The target was the small subunit of exodeoxyribonuclease 7 from Pelotomaculum thermopropionicum: MAEKEMNFEEALARLEAVVKELEDGRLPLQKALELFAEGIGLSRICNRYLEDAEQRIAILTADEKGGVVLRELGPSPAAREDTNDEL

The starting design was a 91-residue minibinder: SVDEIIEEFKKIEDKGERIYLMREYIKKLAKEIIEEIEKLGDKSEIAKELKKFLREFIKIIDRFPKLLEQLIRLFAAMKKELRKKRKELNQ

Folding the sequences together gives this model.
Amino acid sequence: MAEKEMNFEEALARLEAVVKELEDGRLPLQKALELFAEGIGLSRICNRYLEDAEQRIAILTADEKGGVVLRELGPSPAAREDTNDEL
Amino acid sequence: SVDEIIEEFKKIEDKGERIYLMREYIKKLAKEIIEEIEKLGDKSEIAKELKKFLREFIKIIDRFPKLLEQLIRLFAAMKKELRKKRKELNQ
């Protein structure tokens, strides 16, 4: 078996097709359940690919600026803790 | 509609808050899908595996930093479809 892995473009295109088929609402229940499971799996593949690409970009950007650009998310409201926490 | 909900998330300027709220919305959708499957009474193996899978997914959604829009569309589409199937069975 050579390369068995679906590339990002193929996985994303299939994920979008899965969404459209579910939205059409013409599938028997069992097929809709199977298709949804496929969509979740495709989402995991796509996320892994994108995260790998962003890690490489963050390394290149950090070399130029000396900072972590992709980690510039502010504290999550939940993590800073509304329950801590005021609201 | 799903499009309107996604546009509301895009208006949130703080990227971290936007990501957090989108993940929470996906968790909500996942829980609703589990409930709809249970209300359908479907005892197939795929239904049982999906509910188990979704319960695990809720625990790990914070590790999904990308494709949150596509996940929302997928989960919303599935919720809508399950509700439609349930109404057809009850009607």

The site lay along two target helices and their connecting loop. Its hydrophobic middle included Val19, Leu22, Leu33, Phe36 and Ile40, while Ser43, Arg44, Asn47, Glu51 and Glu54 made one end more polar. The binder laid helix 4 along this surface, supported by helices 2 and 3 and neighbouring loops. All structures and changes in binding described here were computed, and none was measured. Each variant was made from, and compared with, the best design so far, called the incumbent.

The first variant combined Phe64 to Asn with Gln70 to Leu, and it ranked far higher than the start. In the loop before helix 4, Phe64 had rested against target Arg44 and Asn47, whereas Asn64 met target Leu50. On helix 4, Leu70 kept the glutamine's contact with target Leu15 and added Glu16. Leucine plausibly suited that nonpolar neighbour better, but the whole binder shifted, and neither substitution could be credited alone. Both were carried forward.

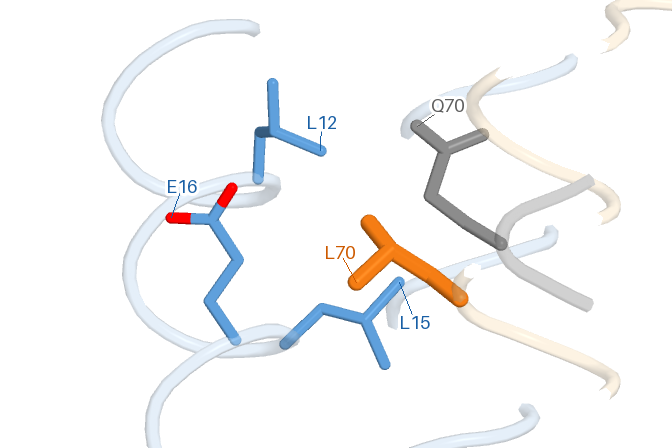
Gln70 to Leu beside target Leu12, Leu15 and Glu16, with the old side chain gray, the new one orange and target residues blue. These views use one predicted model apiece and draw its polar contacts as dashes; the description keeps to bonds found in a majority of the models.

Ile60 to Asn outperformed the incumbent in silico and was kept. This loop isoleucine had made no steady contact with the target, and the asparagine only grazed target Arg44. A polar residue may have suited the loop better, but the contacts did not explain the gain.

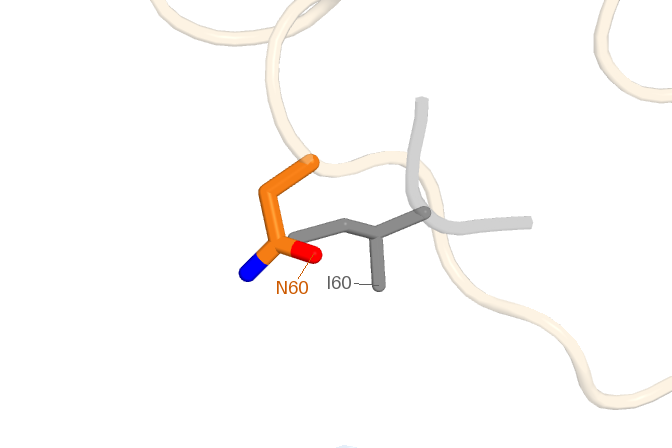
Ile60 to Asn, with no target residue near enough to be drawn.

Phe53 to Asp, together with Leu71 to Asp, was expected to enhance affinity slightly. On helix 3, Phe53 had lain against target Ile40 and Arg44, and Asp53 instead formed a salt bridge with that arginine. On helix 4, Asp71 turned the leucine's packing against target Ser43 into a hydrogen bond. Both carboxylates thus found polar partners, although binder Lys66 and Arg73 lost salt bridges elsewhere, perhaps limiting the benefit. This variant became the incumbent.

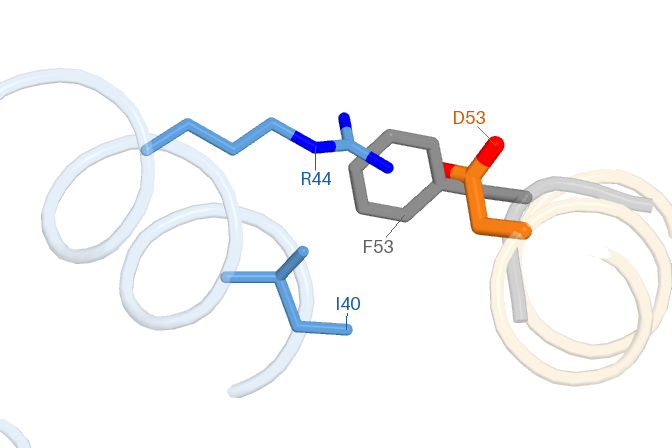
Phe53 to Asp beside target Ile40 and Arg44.

Pairing Asn64 to Tyr with Leu74 to Met left the ranking about the same. Tyr64 kept a backbone hydrogen bond to target Asn47 and leaned on Arg44, but gave up the asparagine's contact with target Leu50 and its hydrogen bonds to Glu51 and Glu54. On helix 4, Met74 still covered target Phe36 and Gly39, trading Val19 for Leu15. A new salt bridge from binder Arg63 to target Glu51 may have offset the losses. Neither substitution was kept.

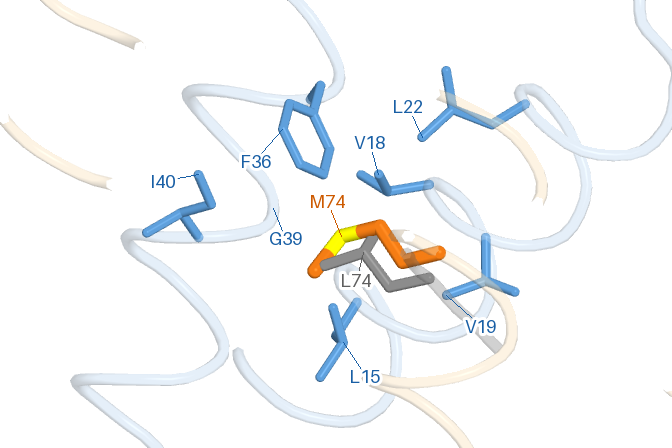
Leu74 to Met among target residues including Leu15, Val19, Phe36 and Gly39.

Leu74 to Ala with Lys85 to Glu also ranked about level with the incumbent, which stayed in place. The small alanine retained target Phe36 but no longer reached Val19 or Gly39. Farther along helix 4, Glu85 stayed against target Leu29, losing the lysine's contact with Pro28 and its hydrogen bond to the Leu27 backbone. Binder Asp53 and Leu54 meanwhile gained contact with target Ile40, which may have compensated.

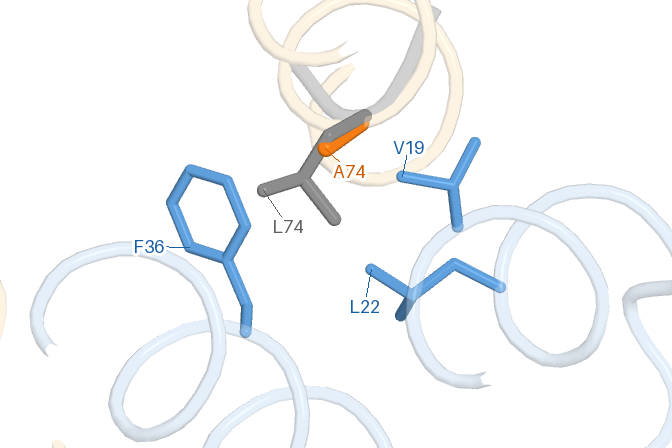
Leu74 to Ala near target Val19, Leu22 and Phe36, with the old binder superimposed on the new pose.

A variant carrying Asn64 to Arg and Leu82 to Phe ranked lower and was set aside. Arg64 hydrogen-bonded to target Ser43, abandoning the asparagine's contacts with Asn47, Leu50, Glu51 and Glu54. On helix 4, Phe82 settled against target Leu29 and Leu33, which the leucine had only brushed. The lost polar network seemed the likelier cause, though this variant did not separate the two substitutions.

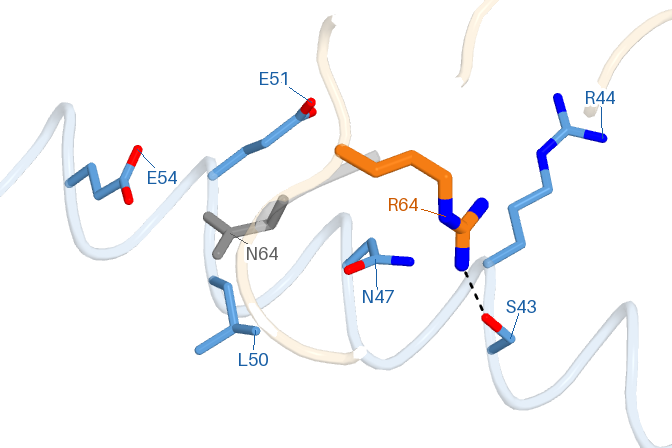
Asn64 to Arg with target Ser43, Arg44, Asn47, Leu50, Glu51 and Glu54.

Leu70 to Trp was expected to reduce affinity, so the leucine stayed. The indole kept target Glu16 and reached Leu12 and Val19, but lost Leu15. Binder Arg63 and Asn64 also lost contacts with target Asn47, while new ones appeared with the target's C-terminal tail. The larger ring probably disturbed the seating of the nearby binder loop, a reminder that added bulk can cost contacts elsewhere.

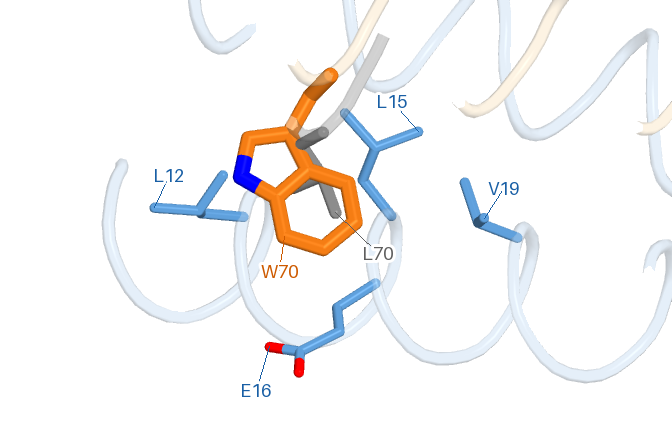
Leu70 to Trp beside target Leu12, Leu15, Glu16 and Val19.

Ile33 to Asp combined with Lys66 to Val made little difference to predicted affinity. On helix 2, Asp33 touched target Phe36 as the isoleucine had. Near the start of helix 4, Val66 lost the lysine's salt bridge to target Glu54 and scarcely reached Leu50. That salt bridge therefore appeared dispensable in this pairing, as solvent-exposed ion pairs often are. The incumbent was retained.

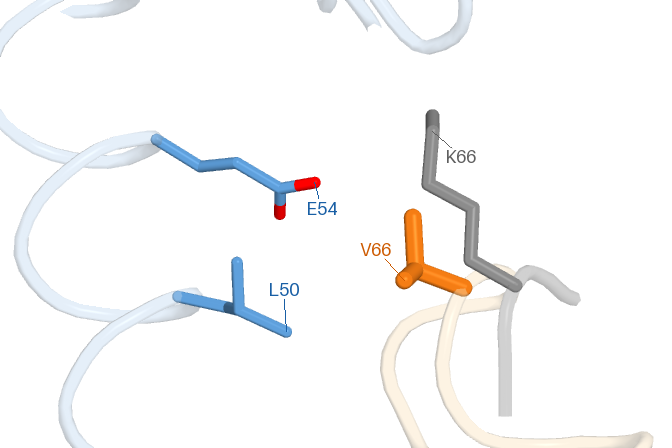
Lys66 to Val beside target Leu50 and Glu54.

Asn64 to Lys, made alone, underperformed in silico and was dropped. Although lysine might in principle have paired with target Glu51 or Glu54, it held no steady contact, and the asparagine's hydrogen bonds disappeared. Binder Arg63 and Lys66 also lost their packing against target Asn47 and Leu50, respectively. Both variants with a long, positive side chain at position 64 had now ranked lower, whereas the tyrosine variant had not, suggesting that such side chains fitted this loop poorly.

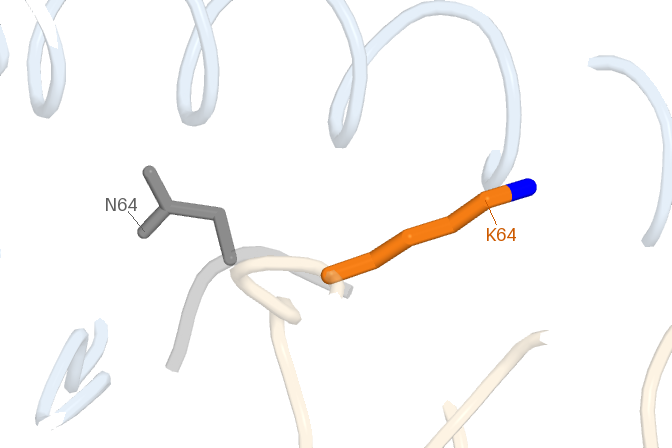
Asn64 to Lys, with the old binder superimposed on the new pose and no target residue near enough to be drawn.

Glu81 to Ile ranked slightly higher. The glutamate, on helix 4, had touched only Gly25 in the target's loop. Isoleucine kept that contact and added target Leu22 and Ala32, plausibly extending the hydrophobic interface where a charge had little to offer. Binder Arg73 also regained its salt bridge to target Glu23, though binder Lys84 lost a hydrogen bond to the target's Gly25 backbone. The substitution was carried forward.

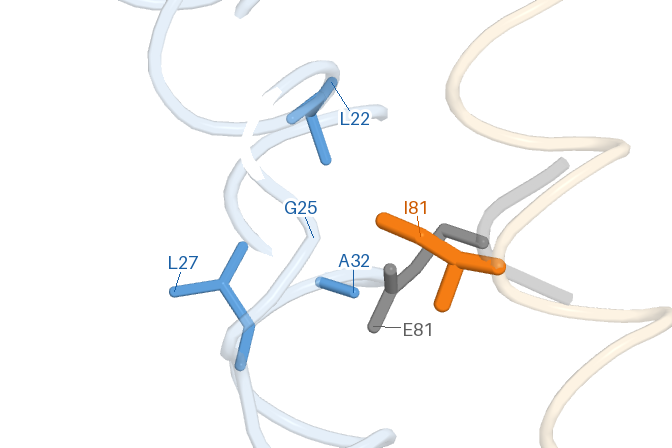
Glu81 to Ile among target Leu22, Gly25, Leu27 and Ala32.

With Met78 to Tyr, the ranking hardly moved. From helix 4, the tyrosine lay against target Ala32, Leu33 and Phe36, just as the methionine had. The patch apparently accepted an aromatic ring without rewarding it, and new contacts with the target's tail brought no evident advantage. Methionine was retained.

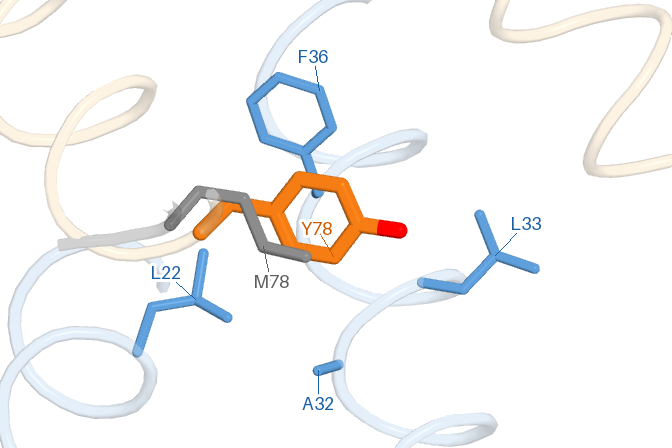
Met78 to Tyr among target Leu22, Ala32, Leu33 and Phe36.

Ile46 to Thr performed on a par with the incumbent in silico and was not adopted. Both side chains, on helix 3, contacted target Leu33 and Glu34. Threonine shares isoleucine's beta-branched shape, which may have been enough at this partly polar edge of the site.

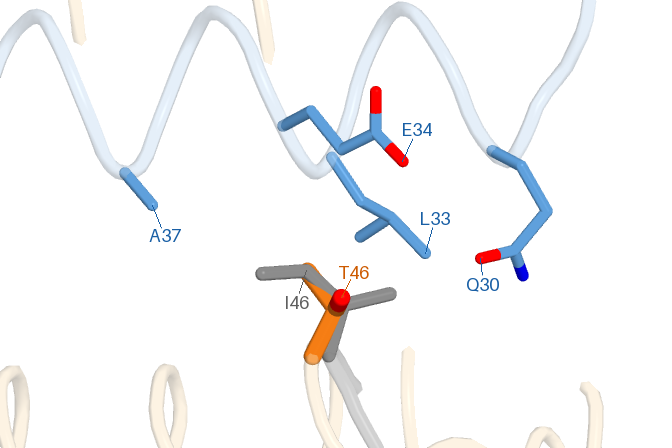
Ile46 to Thr near target Gln30, Leu33, Glu34 and Ala37.

Leu67 to Thr was expected to leave affinity essentially unchanged. The leucine, early in helix 4, had nestled against target Cys46, Asn47 and Leu50, while the threonine made a hydrogen bond to Asn47 instead. Exchanging packing for a polar bond seemed roughly an even trade, although new contacts with the target's tail complicated that reading. The incumbent stood.

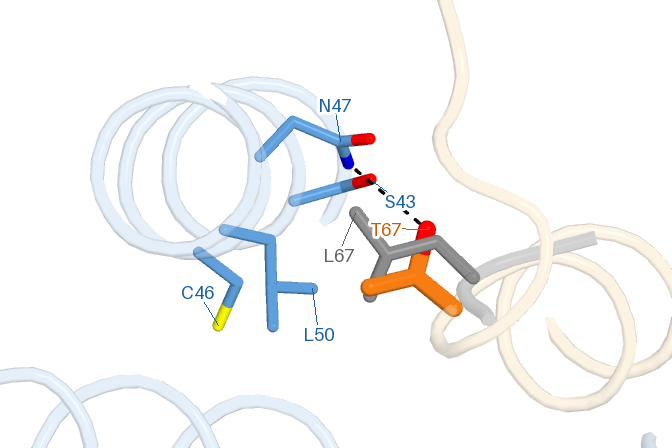
Leu67 to Thr near target Ser43, Cys46, Asn47 and Leu50.

Met78 to Glu ranked about the same as the incumbent and was not kept. Glutamate held on to target Phe36 but lost Ala32 and Leu33. A charge beside a hydrophobic patch would ordinarily carry a cost, and the local contacts did not explain its tolerance. Binder Lys15 did gain contacts with Thr83 and Asp85 in the target's tail, but their contribution was uncertain.

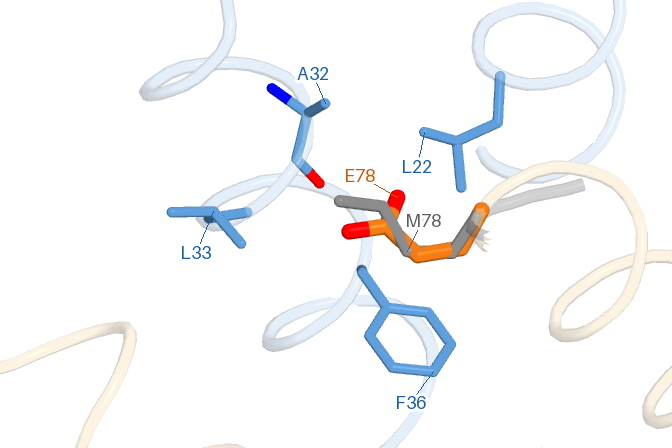
Met78 to Glu among target Leu22, Ala32, Leu33 and Phe36.

Phe75 to Trp slightly underperformed in silico, leaving phenylalanine in place. Either ring, projecting from helix 4, met target Phe36, so the larger one gained no new partner. It may have fitted less comfortably, but the contacts showed no clear cause.

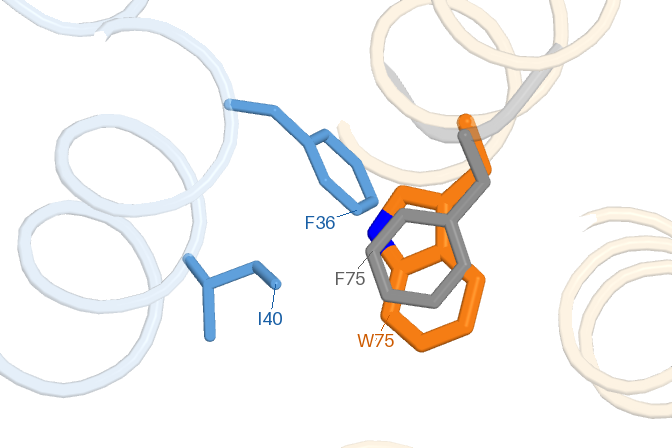
Phe75 to Trp beside target Phe36 and Ile40.

Met78 to Val with Leu82 to Phe produced no appreciable change in rank. Val78 kept target Phe36 and gained Leu22, while releasing Ala32 and Leu33. Phe82 covered both released residues as well as target Leu29 and Phe36, far more than the leucine had reached. The larger side chain seemed to fill in for the smaller, and neither was carried forward.

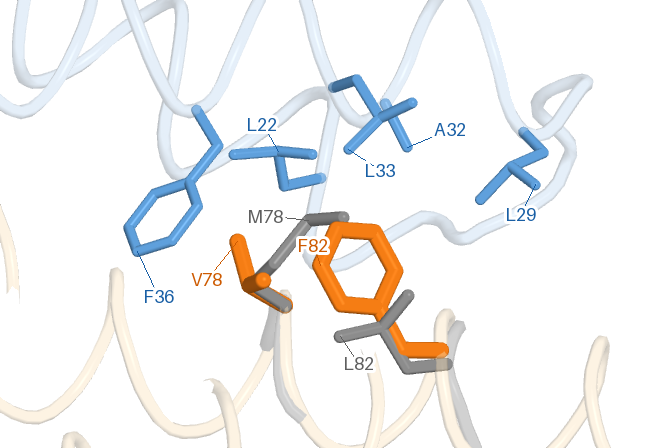
Met78 to Val and Leu82 to Phe with target Leu22, Leu29, Ala32, Leu33 and Phe36.

The best design overall carried Phe53 to Asp, Ile60 to Asn, Phe64 to Asn, Gln70 to Leu, Leu71 to Asp and Glu81 to Ile. It ranked far higher than the start, and its interface was predicted with confidence.

Its sequence was: SVDEIIEEFKKIEDKGERIYLMREYIKKLAKEIIEEIEKLGDKSEIAKELKKDLREFIKNIDRNPKLLELDIRLFAAMKKILRKKRKELNQ

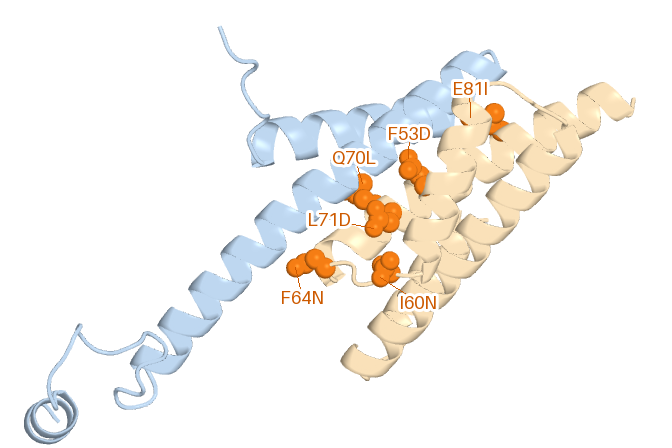
The final complex, with the target pale blue, the binder pale orange and side chains that differ from the start shown as orange spheres.

Against this target, the predictions favored a hydrophobic face on binder helix 4. Leu70 met target Leu15, Leu74, Phe75 and Met78 gathered around target Phe36, and Ile81 reached target Leu22 and Ala32. At the polar end they favored designs with short polar side chains: Asp53 facing target Arg44, Asp71 facing target Ser43, Asn64 bonding to target Asn47 and Glu54, and Asn60 in the adjoining loop. Of the six retained substitutions, only those at 60 and 81 were introduced singly.

Binder positions 46, 67 and 78 tolerated other side chains without gain, as did 33, 66, 74 and 85 in paired variants. The predictions disfavored a long, positive side chain at 64, tryptophan at 70 and, more mildly, tryptophan at 75.